User: The target is the double-stranded RNA-binding domain of ribonuclease 3 from Anaplasma marginale. Its sequence is: DPKTALQEWVQGRGWAMPLYKLVSKSGPEHKPVFAVEVSIQEHGNVLGTGSSKKLAEQEAAKLMLKKITE
The starting antibody Fv is: VH: EVKLVESGGDLVKPGGSLKLSCAASGFTFSDYDMSWVRQTPDKRLEWVATIRWNGNDKYYPDSVKGRFTISRDNAKNTLYLQIDSLKSEDTAIYFCARAEVLGSFDYWGQGTSVTVSS VL: DIVMTQSPATLSVTPGDRVSLSCRASQTVGLILHWYQQKSHESPRLLIKFAQQLESGIPSRFSGSGSGSDFTLSINSVEPEDVGVYYCQNAYDSTPTFGGGTKLEIK

The two are predicted to dock like this:
Amino acid sequence: DPKTALQEWVQGRGWAMPLYKLVSKSGPEHKPVFAVEVSIQEHGNVLGTGSSKKLAEQEAAKLMLKKITE
Amino acid sequence: EVKLVESGGDLVKPGGSLKLSCAASGFTFSDYDMSWVRQTPDKRLEWVATIRWNGNDKYYPDSVKGRFTISRDNAKNTLYLQIDSLKSEDTAIYFCARAEVLGSFDYWGQGTSVTVSS
Amino acid sequence: DIVMTQSPATLSVTPGDRVSLSCRASQTVGLILHWYQQKSHESPRLLIKFAQQLESGIPSRFSGSGSGSDFTLSINSVEPEDVGVYYCQNAYDSTPTFGGGTKLEIK
Repeated sequence: DPKTALQEWVQGRGWAMPLYKLVSKSGPEHKPVFAVEVSIQEHGNVLGTGSSKKLAEQEAAKLMLKKITE
Repeated sequence: EVKLVESGGDLVKPGGSLKLSCAASGFTFSDYDMSWVRQTPDKRLEWVATIRWNGNDKYYPDSVKGRFTISRDNAKNTLYLQIDSLKSEDTAIYFCARAEVLGSFDYWGQGTSVTVSS
Repeated sequence: DIVMTQSPATLSVTPGDRVSLSCRASQTVGLILHWYQQKSHESPRLLIKFAQQLESGIPSRFSGSGSGSDFTLSINSVEPEDVGVYYCQNAYDSTPTFGGGTKLEIK
């Protein structure tokens, strides 16, 4: 689970906990698109999208992990 | 394959009117917001209209508000732009674009040319 | 309206060069910044959305960075087919606006 992996990564380094914010929900109810921002104080932010808030958060966490580990 | 095909561009005189069409295929048209973006002769890009997926909300910049009307017919998979009171600064290639979340334009047609000249 | 300023206006490079194209917004746009490529006689093509995320089918030599008001599109090894004009575009408020473009040429 990318959210759990991100949390463990930042905790192991003493960084601030990731914060997730719903930025947008669009599209019809049967095919919504959610956009979620994850931010880590002093370490940046990333947007993720998905068909549910949970999936958008997972994508945001995955992209953040890629960003901070590269 | 997502495809957008614009038509209806023409040479018109200032003060005239024109209706542009965009035929959409390869996706469920009624699930997506749609936009018109124009490219002026100096190659600058300018957004000129967006319509929500269900047709209920329409948005325009101040430069065209009151003169341009975006509309859609979801049964025909067609997007329209009515352009009234044409000015020389409306001369451009008009692109039909599919709008995605937070305002990216992920698919564009090939454009239709509008020239306003006396 | 948010003004998007791109620099340089033209960039002439040799294949294999690493290049960076700059885009600056007149106010913060967060991550709501997208990049497009337009090749000669073609319509624009979305390359990068949300400042950082490569669209499906776009070569991995392209990358985007930045947040807030300063953004960069990078090509880590330019290829001849990358010739074209690159535009940034924000959609932070209800009025999307585009930068003036950076023309990329091969020497």
Where is the site?

Expert: It covers the target's strands at Val23 to Ser26, Val33 to Glu37 and Asn45 to Thr49, the loop from Gly27 to Lys31, and helical Leu63 and Lys67. Numbering is sequential along each chain. Every structure and outcome here is a computed prediction, untested by experiment.

User: The first round puts tyrosine in place of heavy Trp53, asparagine in place of heavy Gly103 and alanine in place of light Pro96. Does that favour or disfavour binding?

Expert: Only Trp53 had steady contacts, with target Gly27 and Pro28. The set is predicted to favour binding and is kept. Tyr53 covers the same pair, while heavy Leu102 loses target Ala35. The contacts don't explain the gain.

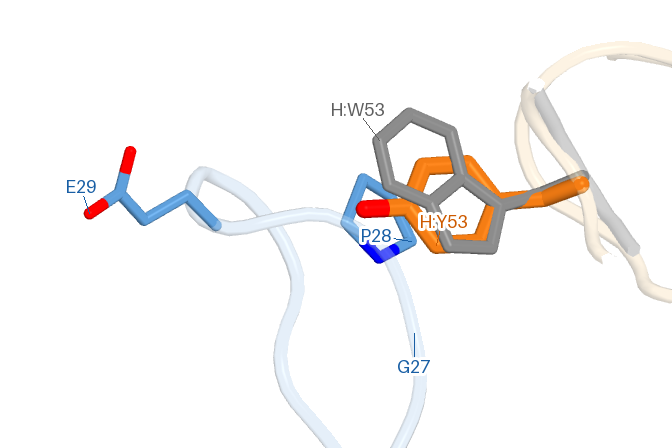
Tyrosine (orange) in place of heavy Trp53 (gray), with target Gly27, Pro28 and Glu29 (blue). These views use one predicted model apiece and draw its polar contacts as dashes; the text follows the consensus of the predictions, so the two can differ.

User: Do glutamine in place of heavy Asp31, glutamate in place of heavy Tyr53 and tyrosine in place of light Leu31 tighten or loosen the complex?

Expert: Asp31 touched target Pro28 and hydrogen-bonded to His30, Tyr53 lay on the same loop, and Leu31 met target Glu37, Asn45, Val46 and Leu47. The modelled complex loosens greatly, so these are dropped. No reliable pose emerges, perhaps because loop and strand contacts are disturbed together.

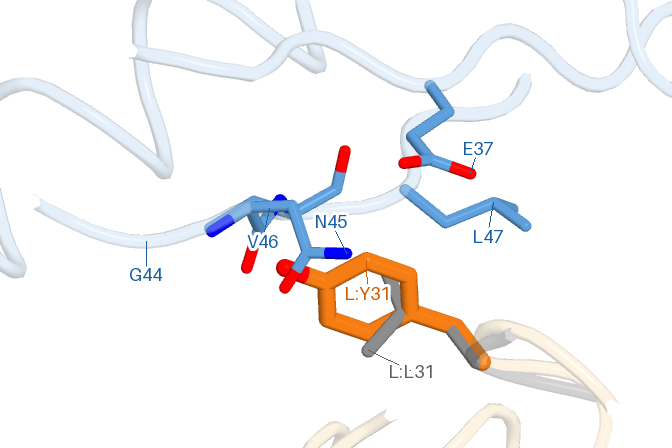
Tyrosine in place of light Leu31, overlaid on the earlier pose near target Glu37 and Gly44 to Leu47.

User: Is asparagine in place of light Gln53 a downgrade from the best design so far?

Expert: Gln53 hydrogen-bonded to the backbone of target Leu47. The mutation is a predicted upgrade and is kept. Asn53 retains that bond, light Gln52 gains one to target Lys67, and heavy Leu102 leaves target Val23. The shorter amide may seat its loop more favourably.

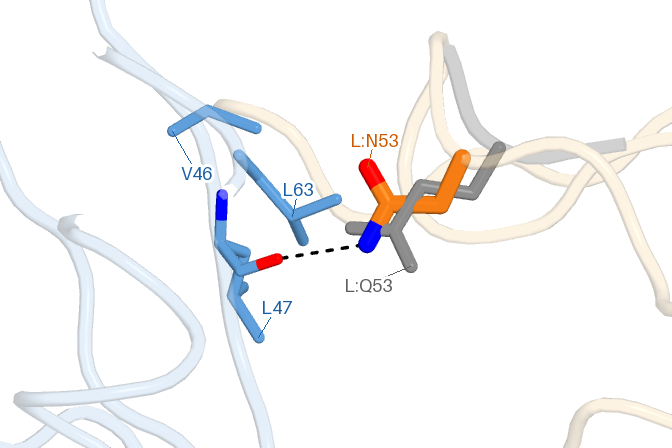
Asparagine in place of light Gln53, with target Val46, Leu47 and Leu63.

User: With valine in place of heavy Asp31, does the design bind less well?

Expert: Asp31 bonded to target His30 and touched Pro28 and Lys31. Valine is predicted to bind far less well and is rejected. Its placement is uncertain, but its side chain cannot hydrogen-bond, suggesting that this loop needs aspartate's polarity or charge.

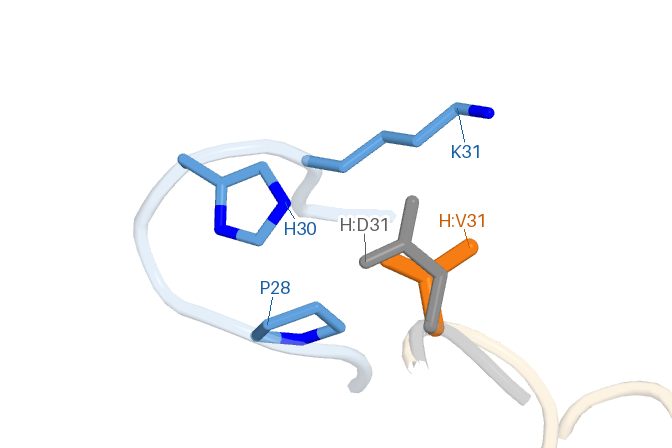
Valine in place of heavy Asp31, overlaid on the earlier pose near target Pro28, His30 and Lys31.

User: Is binding worse with lysine in place of heavy Tyr53, methionine in place of light Leu31 and tryptophan in place of light Phe50?

Expert: Tyr53 covered the target's loop, Leu31 its strands, and Phe50 its Leu47 and Thr49. Predicted binding is far worse, and nothing is kept. There is no dependable pose; the longer or larger side chains may fit poorly against the strands.

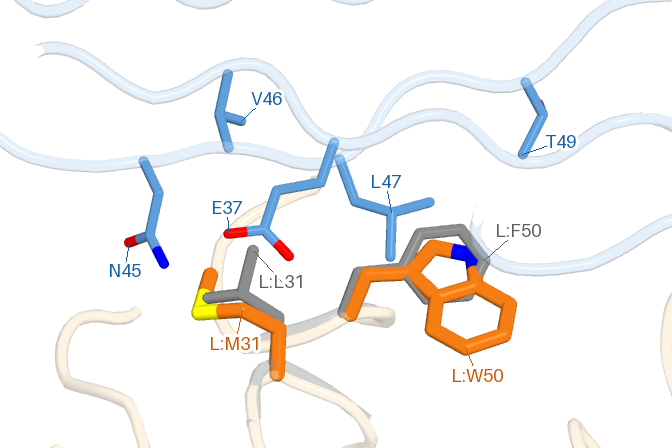
Tryptophan in place of light Phe50 and methionine in place of light Leu31, overlaid near target Glu37, Leu47 and Thr49.

User: How does affinity compare with proline in place of heavy Leu102 and, in the light chain, phenylalanine in place of Leu31, asparagine in place of Gln52 and glutamine in place of Asn53?

Expert: Leu102 touched target Ser24, and Leu31 the patch around target Val46. Gln52 bonded to target Lys67 and the Asn45 backbone, and Asn53 to the Leu47 backbone. Predicted affinity falls far short, so the set is discarded. No clear pose results. Undoing the helpful Asn53 probably contributes, and proline may distort its loop.

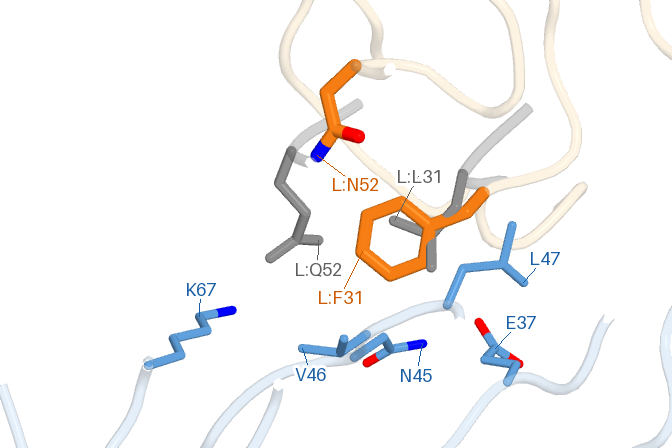
Phenylalanine in place of light Leu31 and asparagine in place of light Gln52, with target Glu37, Asn45 to Leu47 and Lys67.

User: Do tryptophan in place of heavy Tyr53, tyrosine in place of light Leu31 and glutamate in place of light Gln52 favour or disfavour binding?

Expert: The old residues met the target's loop, its strands, and its Asn45, Val46 and Lys67, respectively. The mutations strongly disfavour predicted binding and are dropped. The pose is unresolved. Tryptophan was accommodated at the start, so suspicion falls on the light chain, where glutamate cannot donate a hydrogen bond as glutamine can.

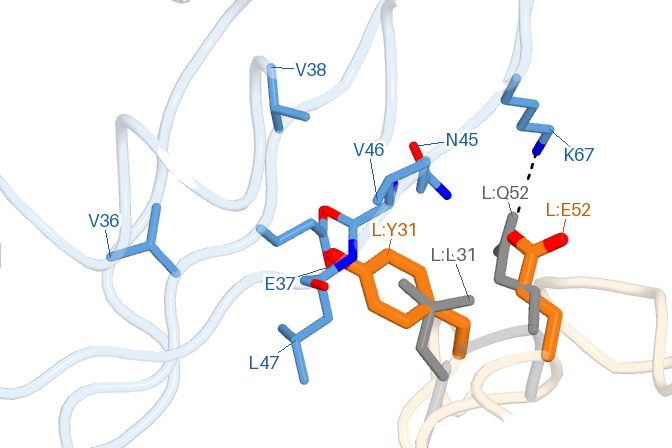
Tyrosine in place of light Leu31 and glutamate in place of light Gln52, with target Glu37, Asn45 to Leu47 and Lys67.

User: Do isoleucine in place of heavy Asp31, tyrosine in place of heavy Val101 and isoleucine in place of light Gln52 tighten or loosen the complex?

Expert: Val101 rested on target Val33, while Asp31 and Gln52 supplied hydrogen bonds. The modelled complex is much looser, and the set is rejected. It cannot be placed reliably, plausibly because both polar anchors are gone.

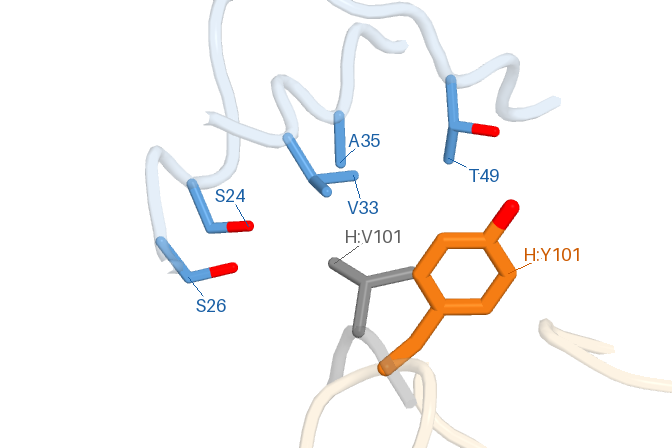
Tyrosine in place of heavy Val101, overlaid on the earlier pose near target Ser24, Val33 and Ala35.

User: Are alanine in place of heavy Ser104, lysine in place of light Ile32 and aspartate in place of light Ser94 a downgrade?

Expert: Ile32 grazed target Val23 and Leu47; neither serine made lasting contact. This is a predicted upgrade, and all three carry forward. Lys32 only brushes Val23 and the others remain uninvolved, so the contacts offer no explanation.

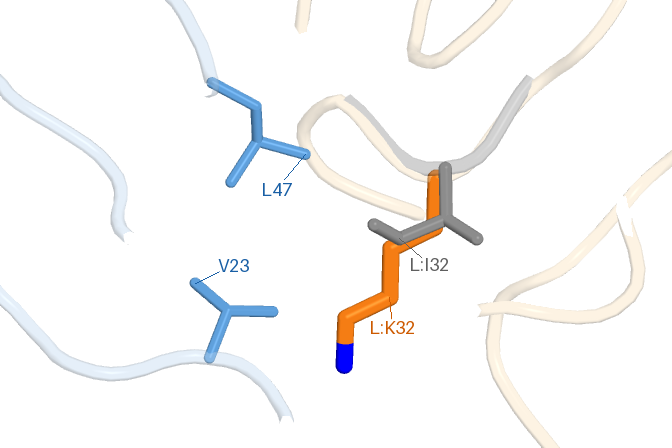
Lysine in place of light Ile32, with target Val23 and Leu47.

User: With threonine in place of heavy Asp31, histidine in place of heavy Tyr53 and methionine in place of light Leu31, does it bind less well?

Expert: The heavy pair held the target's loop, and Leu31 its strands. The variant is expected to bind far less well and is dropped. With no trustworthy pose the cause is unclear, though threonine's polarity may not make up for aspartate.

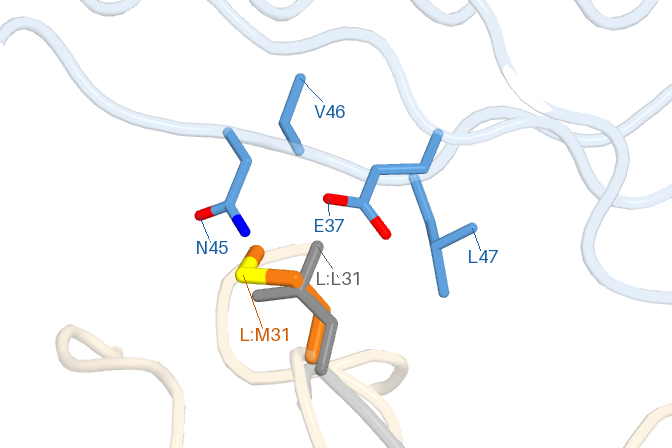
Methionine in place of light Leu31, overlaid on the earlier pose near target Glu37 and Asn45 to Leu47.

User: Is threonine in place of light Gly30 worse for binding?

Expert: Gly30 had no stable target contact. The two are comparable in predicted binding, and glycine stays. Threonine doesn't engage the target either, which probably explains the tie.

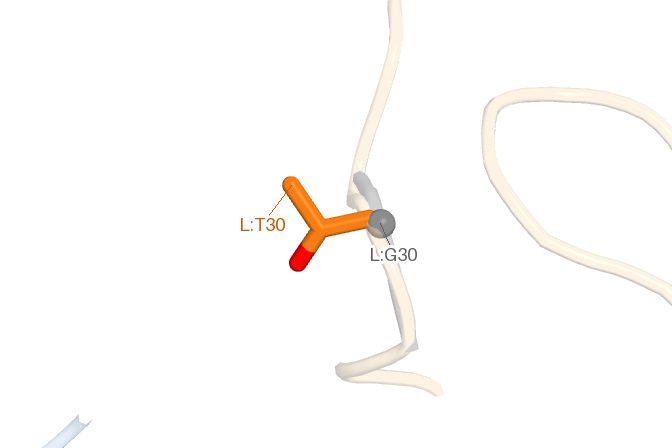
Threonine in place of light Gly30, with no target residue near enough to draw.

User: How does affinity compare with lysine in place of heavy Asn56, isoleucine in place of heavy Val101, glycine in place of light Ala91 and serine in place of light Tyr92?

Expert: Only Val101 consistently touched the target, at Val33. The variant is predicted to outperform the best design so far and replaces it. Ile101 spans target Ser24 to Ser26 and Val33 to Ala35, and light Asp93 gains a hydrogen bond to target Ser24. Either change could help, but no mutation is isolated.

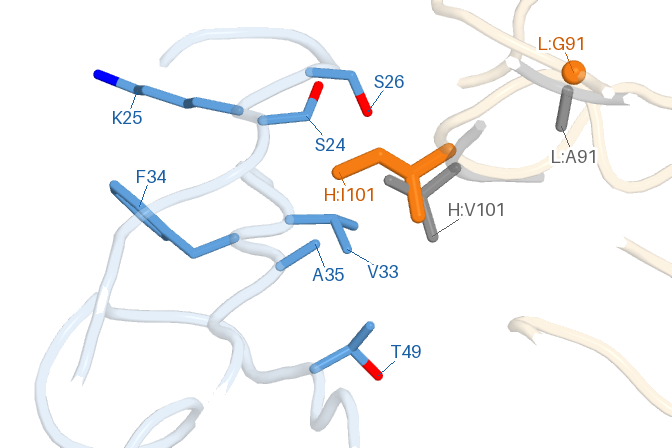
Isoleucine in place of heavy Val101 and glycine in place of light Ala91, with target Ser24 to Ser26 and Val33 to Ala35.

User: In the heavy chain, do lysine in place of Arg52, asparagine in place of Lys56 and valine in place of Ile101 favour or disfavour binding?

Expert: Only Ile101 engaged the target, across two strands. The prediction is neither, so the design stays unchanged. Valine reaches just target Ser26, Val33 and Ala35. Isoleucine's wider coverage thus seems dispensable, hinting that the light mutations mattered in the previous round.

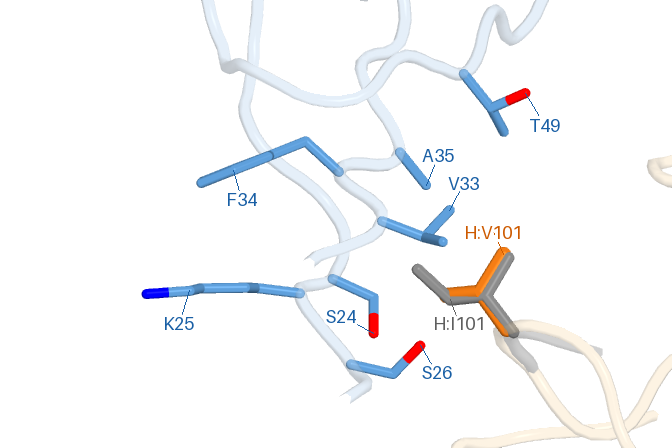
Valine in place of heavy Ile101, with target Ser24 to Ser26 and Val33 to Ala35.

User: In the light chain, do aspartate in place of Leu31, methionine in place of Lys32 and methionine in place of Asn53 tighten or loosen the complex?

Expert: Leu31 lay against target Glu37 and Asn45 to Leu47, Lys32 grazed target Val23, and Asn53 bonded to the target's backbone. The modelled complex loosens greatly, and none is kept. The antibody repositions: Met53 lies on target Leu22 to Lys25, Asp31 brushes target Lys25, and Met32 has no steady partner. Repulsion from Glu37 and the lost backbone bond may be responsible.

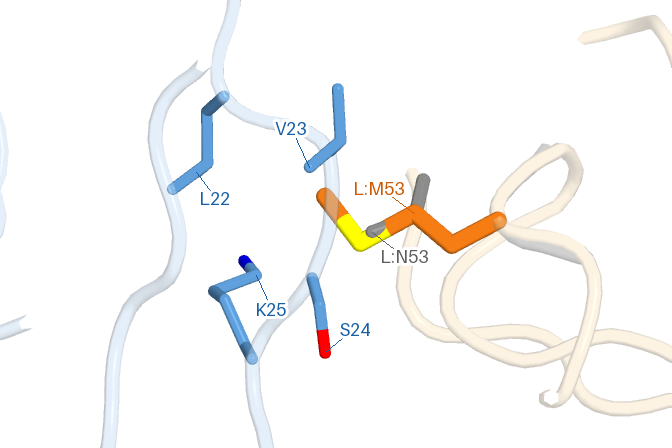
Methionine in place of light Asn53, with the binders overlaid near target Leu22 to Lys25.

User: In the heavy chain, are phenylalanine in place of Asp31, phenylalanine in place of Tyr53 and histidine in place of Leu102 a downgrade?

Expert: The first two held the target's loop, and Leu102 touched its Ser24. This is a large predicted downgrade and is discarded. No convincing pose appears; losing Asp31 may be enough to explain it.

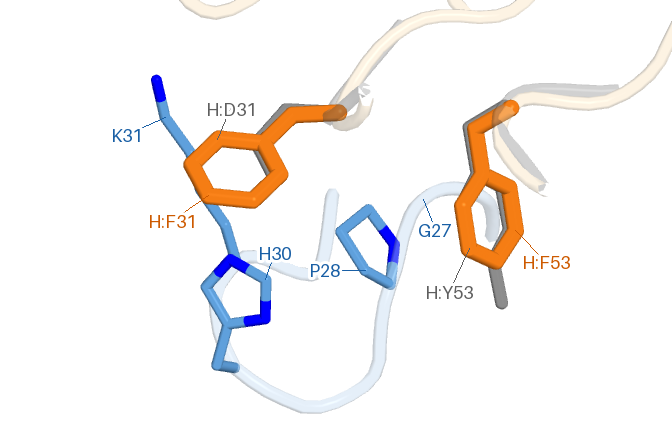
Phenylalanines in place of heavy Asp31 and Tyr53, overlaid near target Gly27, Pro28, His30 and Lys31.

User: With tryptophan in place of heavy Tyr32, arginine in place of heavy Tyr53 and alanine in place of light Asp93, does it bind less well?

Expert: Tyr32 skimmed target Lys31, Tyr53 covered target Gly27 and Pro28, and Asp93 bonded to target Ser24. It is predicted to bind less well and is dropped. Arg53 keeps the loop contacts, Trp32 makes no steady ones, and Ala93 merely grazes Ser24. Heavy Asp31 trades target Pro28 and His30 for a salt bridge to Lys31, which apparently doesn't repay the lost hydrogen bonds.

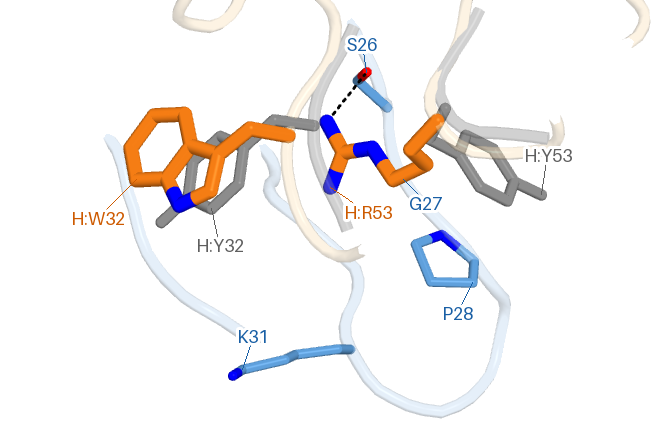
Arginine in place of heavy Tyr53 and tryptophan in place of heavy Tyr32, with target Ser26 to Pro28 and Lys31.

User: Is binding worse with tryptophan in place of light Gln52, leucine in place of light Asn53 and tyrosine in place of light Asp93?

Expert: Together they hydrogen-bonded to target Asn45, Lys67, Leu47 and Ser24. Predicted binding is far worse, so the set is rejected. The pose changes, with Leu53 on target Leu22, Ser24 and Lys25, Tyr93 on target Glu29, and Trp52 lacking a steady contact. Those bonds probably helped orient the antibody.

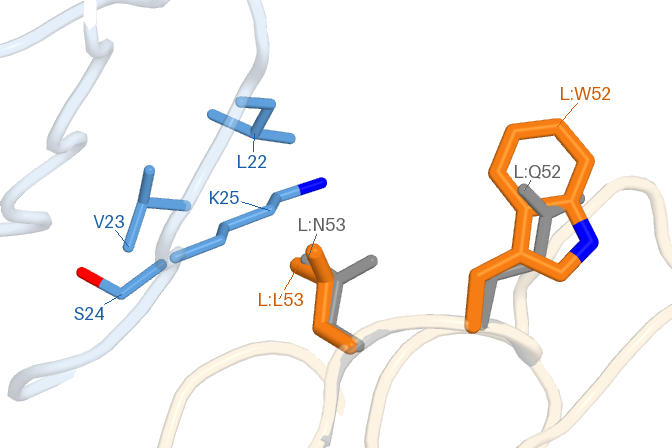
Leucine in place of light Asn53 and tryptophan in place of light Gln52, with the binders overlaid near target Leu22 to Lys25.

User: Which design is best overall?

Expert: The one from round twelve, which has a confidently modelled interface and is predicted to be far better than the start: VH: EVKLVESGGDLVKPGGSLKLSCAASGFTFSDYDMSWVRQTPDKRLEWVATIRYNGKDKYYPDSVKGRFTISRDNAKNTLYLQIDSLKSEDTAIYFCARAEILNAFDYWGQGTSVTVSS VL: DIVMTQSPATLSVTPGDRVSLSCRASQTVGLKLHWYQQKSHESPRLLIKFAQNLESGIPSRFSGSGSGSDFTLSINSVEPEDVGVYYCQNGSDDTATFGGGTKLEIK

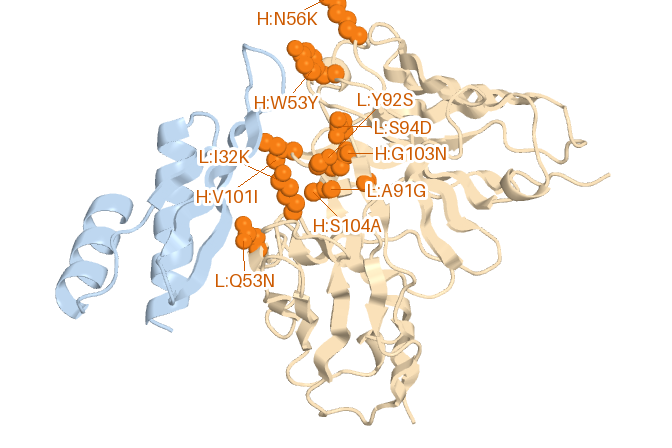
The final complex, with the target pale blue, the binder pale orange and side chains that differ from the start as orange spheres.

User: What does this target want from a binder?

Expert: At the target's loop, the predictions favour heavy Asp31 bonding to His30, with a ring such as heavy Tyr53 over Gly27 and Pro28. On its strands they favour nonpolar side chains: isoleucine or valine at heavy 101, heavy Leu102, and light Leu31 and Phe50. Light-chain hydrogen bonds complete the interface: Gln52 to target Asn45 and Lys67, Ser67 to target Asn45, Asp93 to target Ser24, and Asn53, preferred over glutamine, to the target's Leu47 backbone.

They argue against replacing heavy Asp31 or trading light Gln52, Asn53 and Asp93 for hydrophobic residues. Every variant replacing light Leu31 also fared badly. Of these warnings, only the one for Asp31 is backed by a mutation made alone.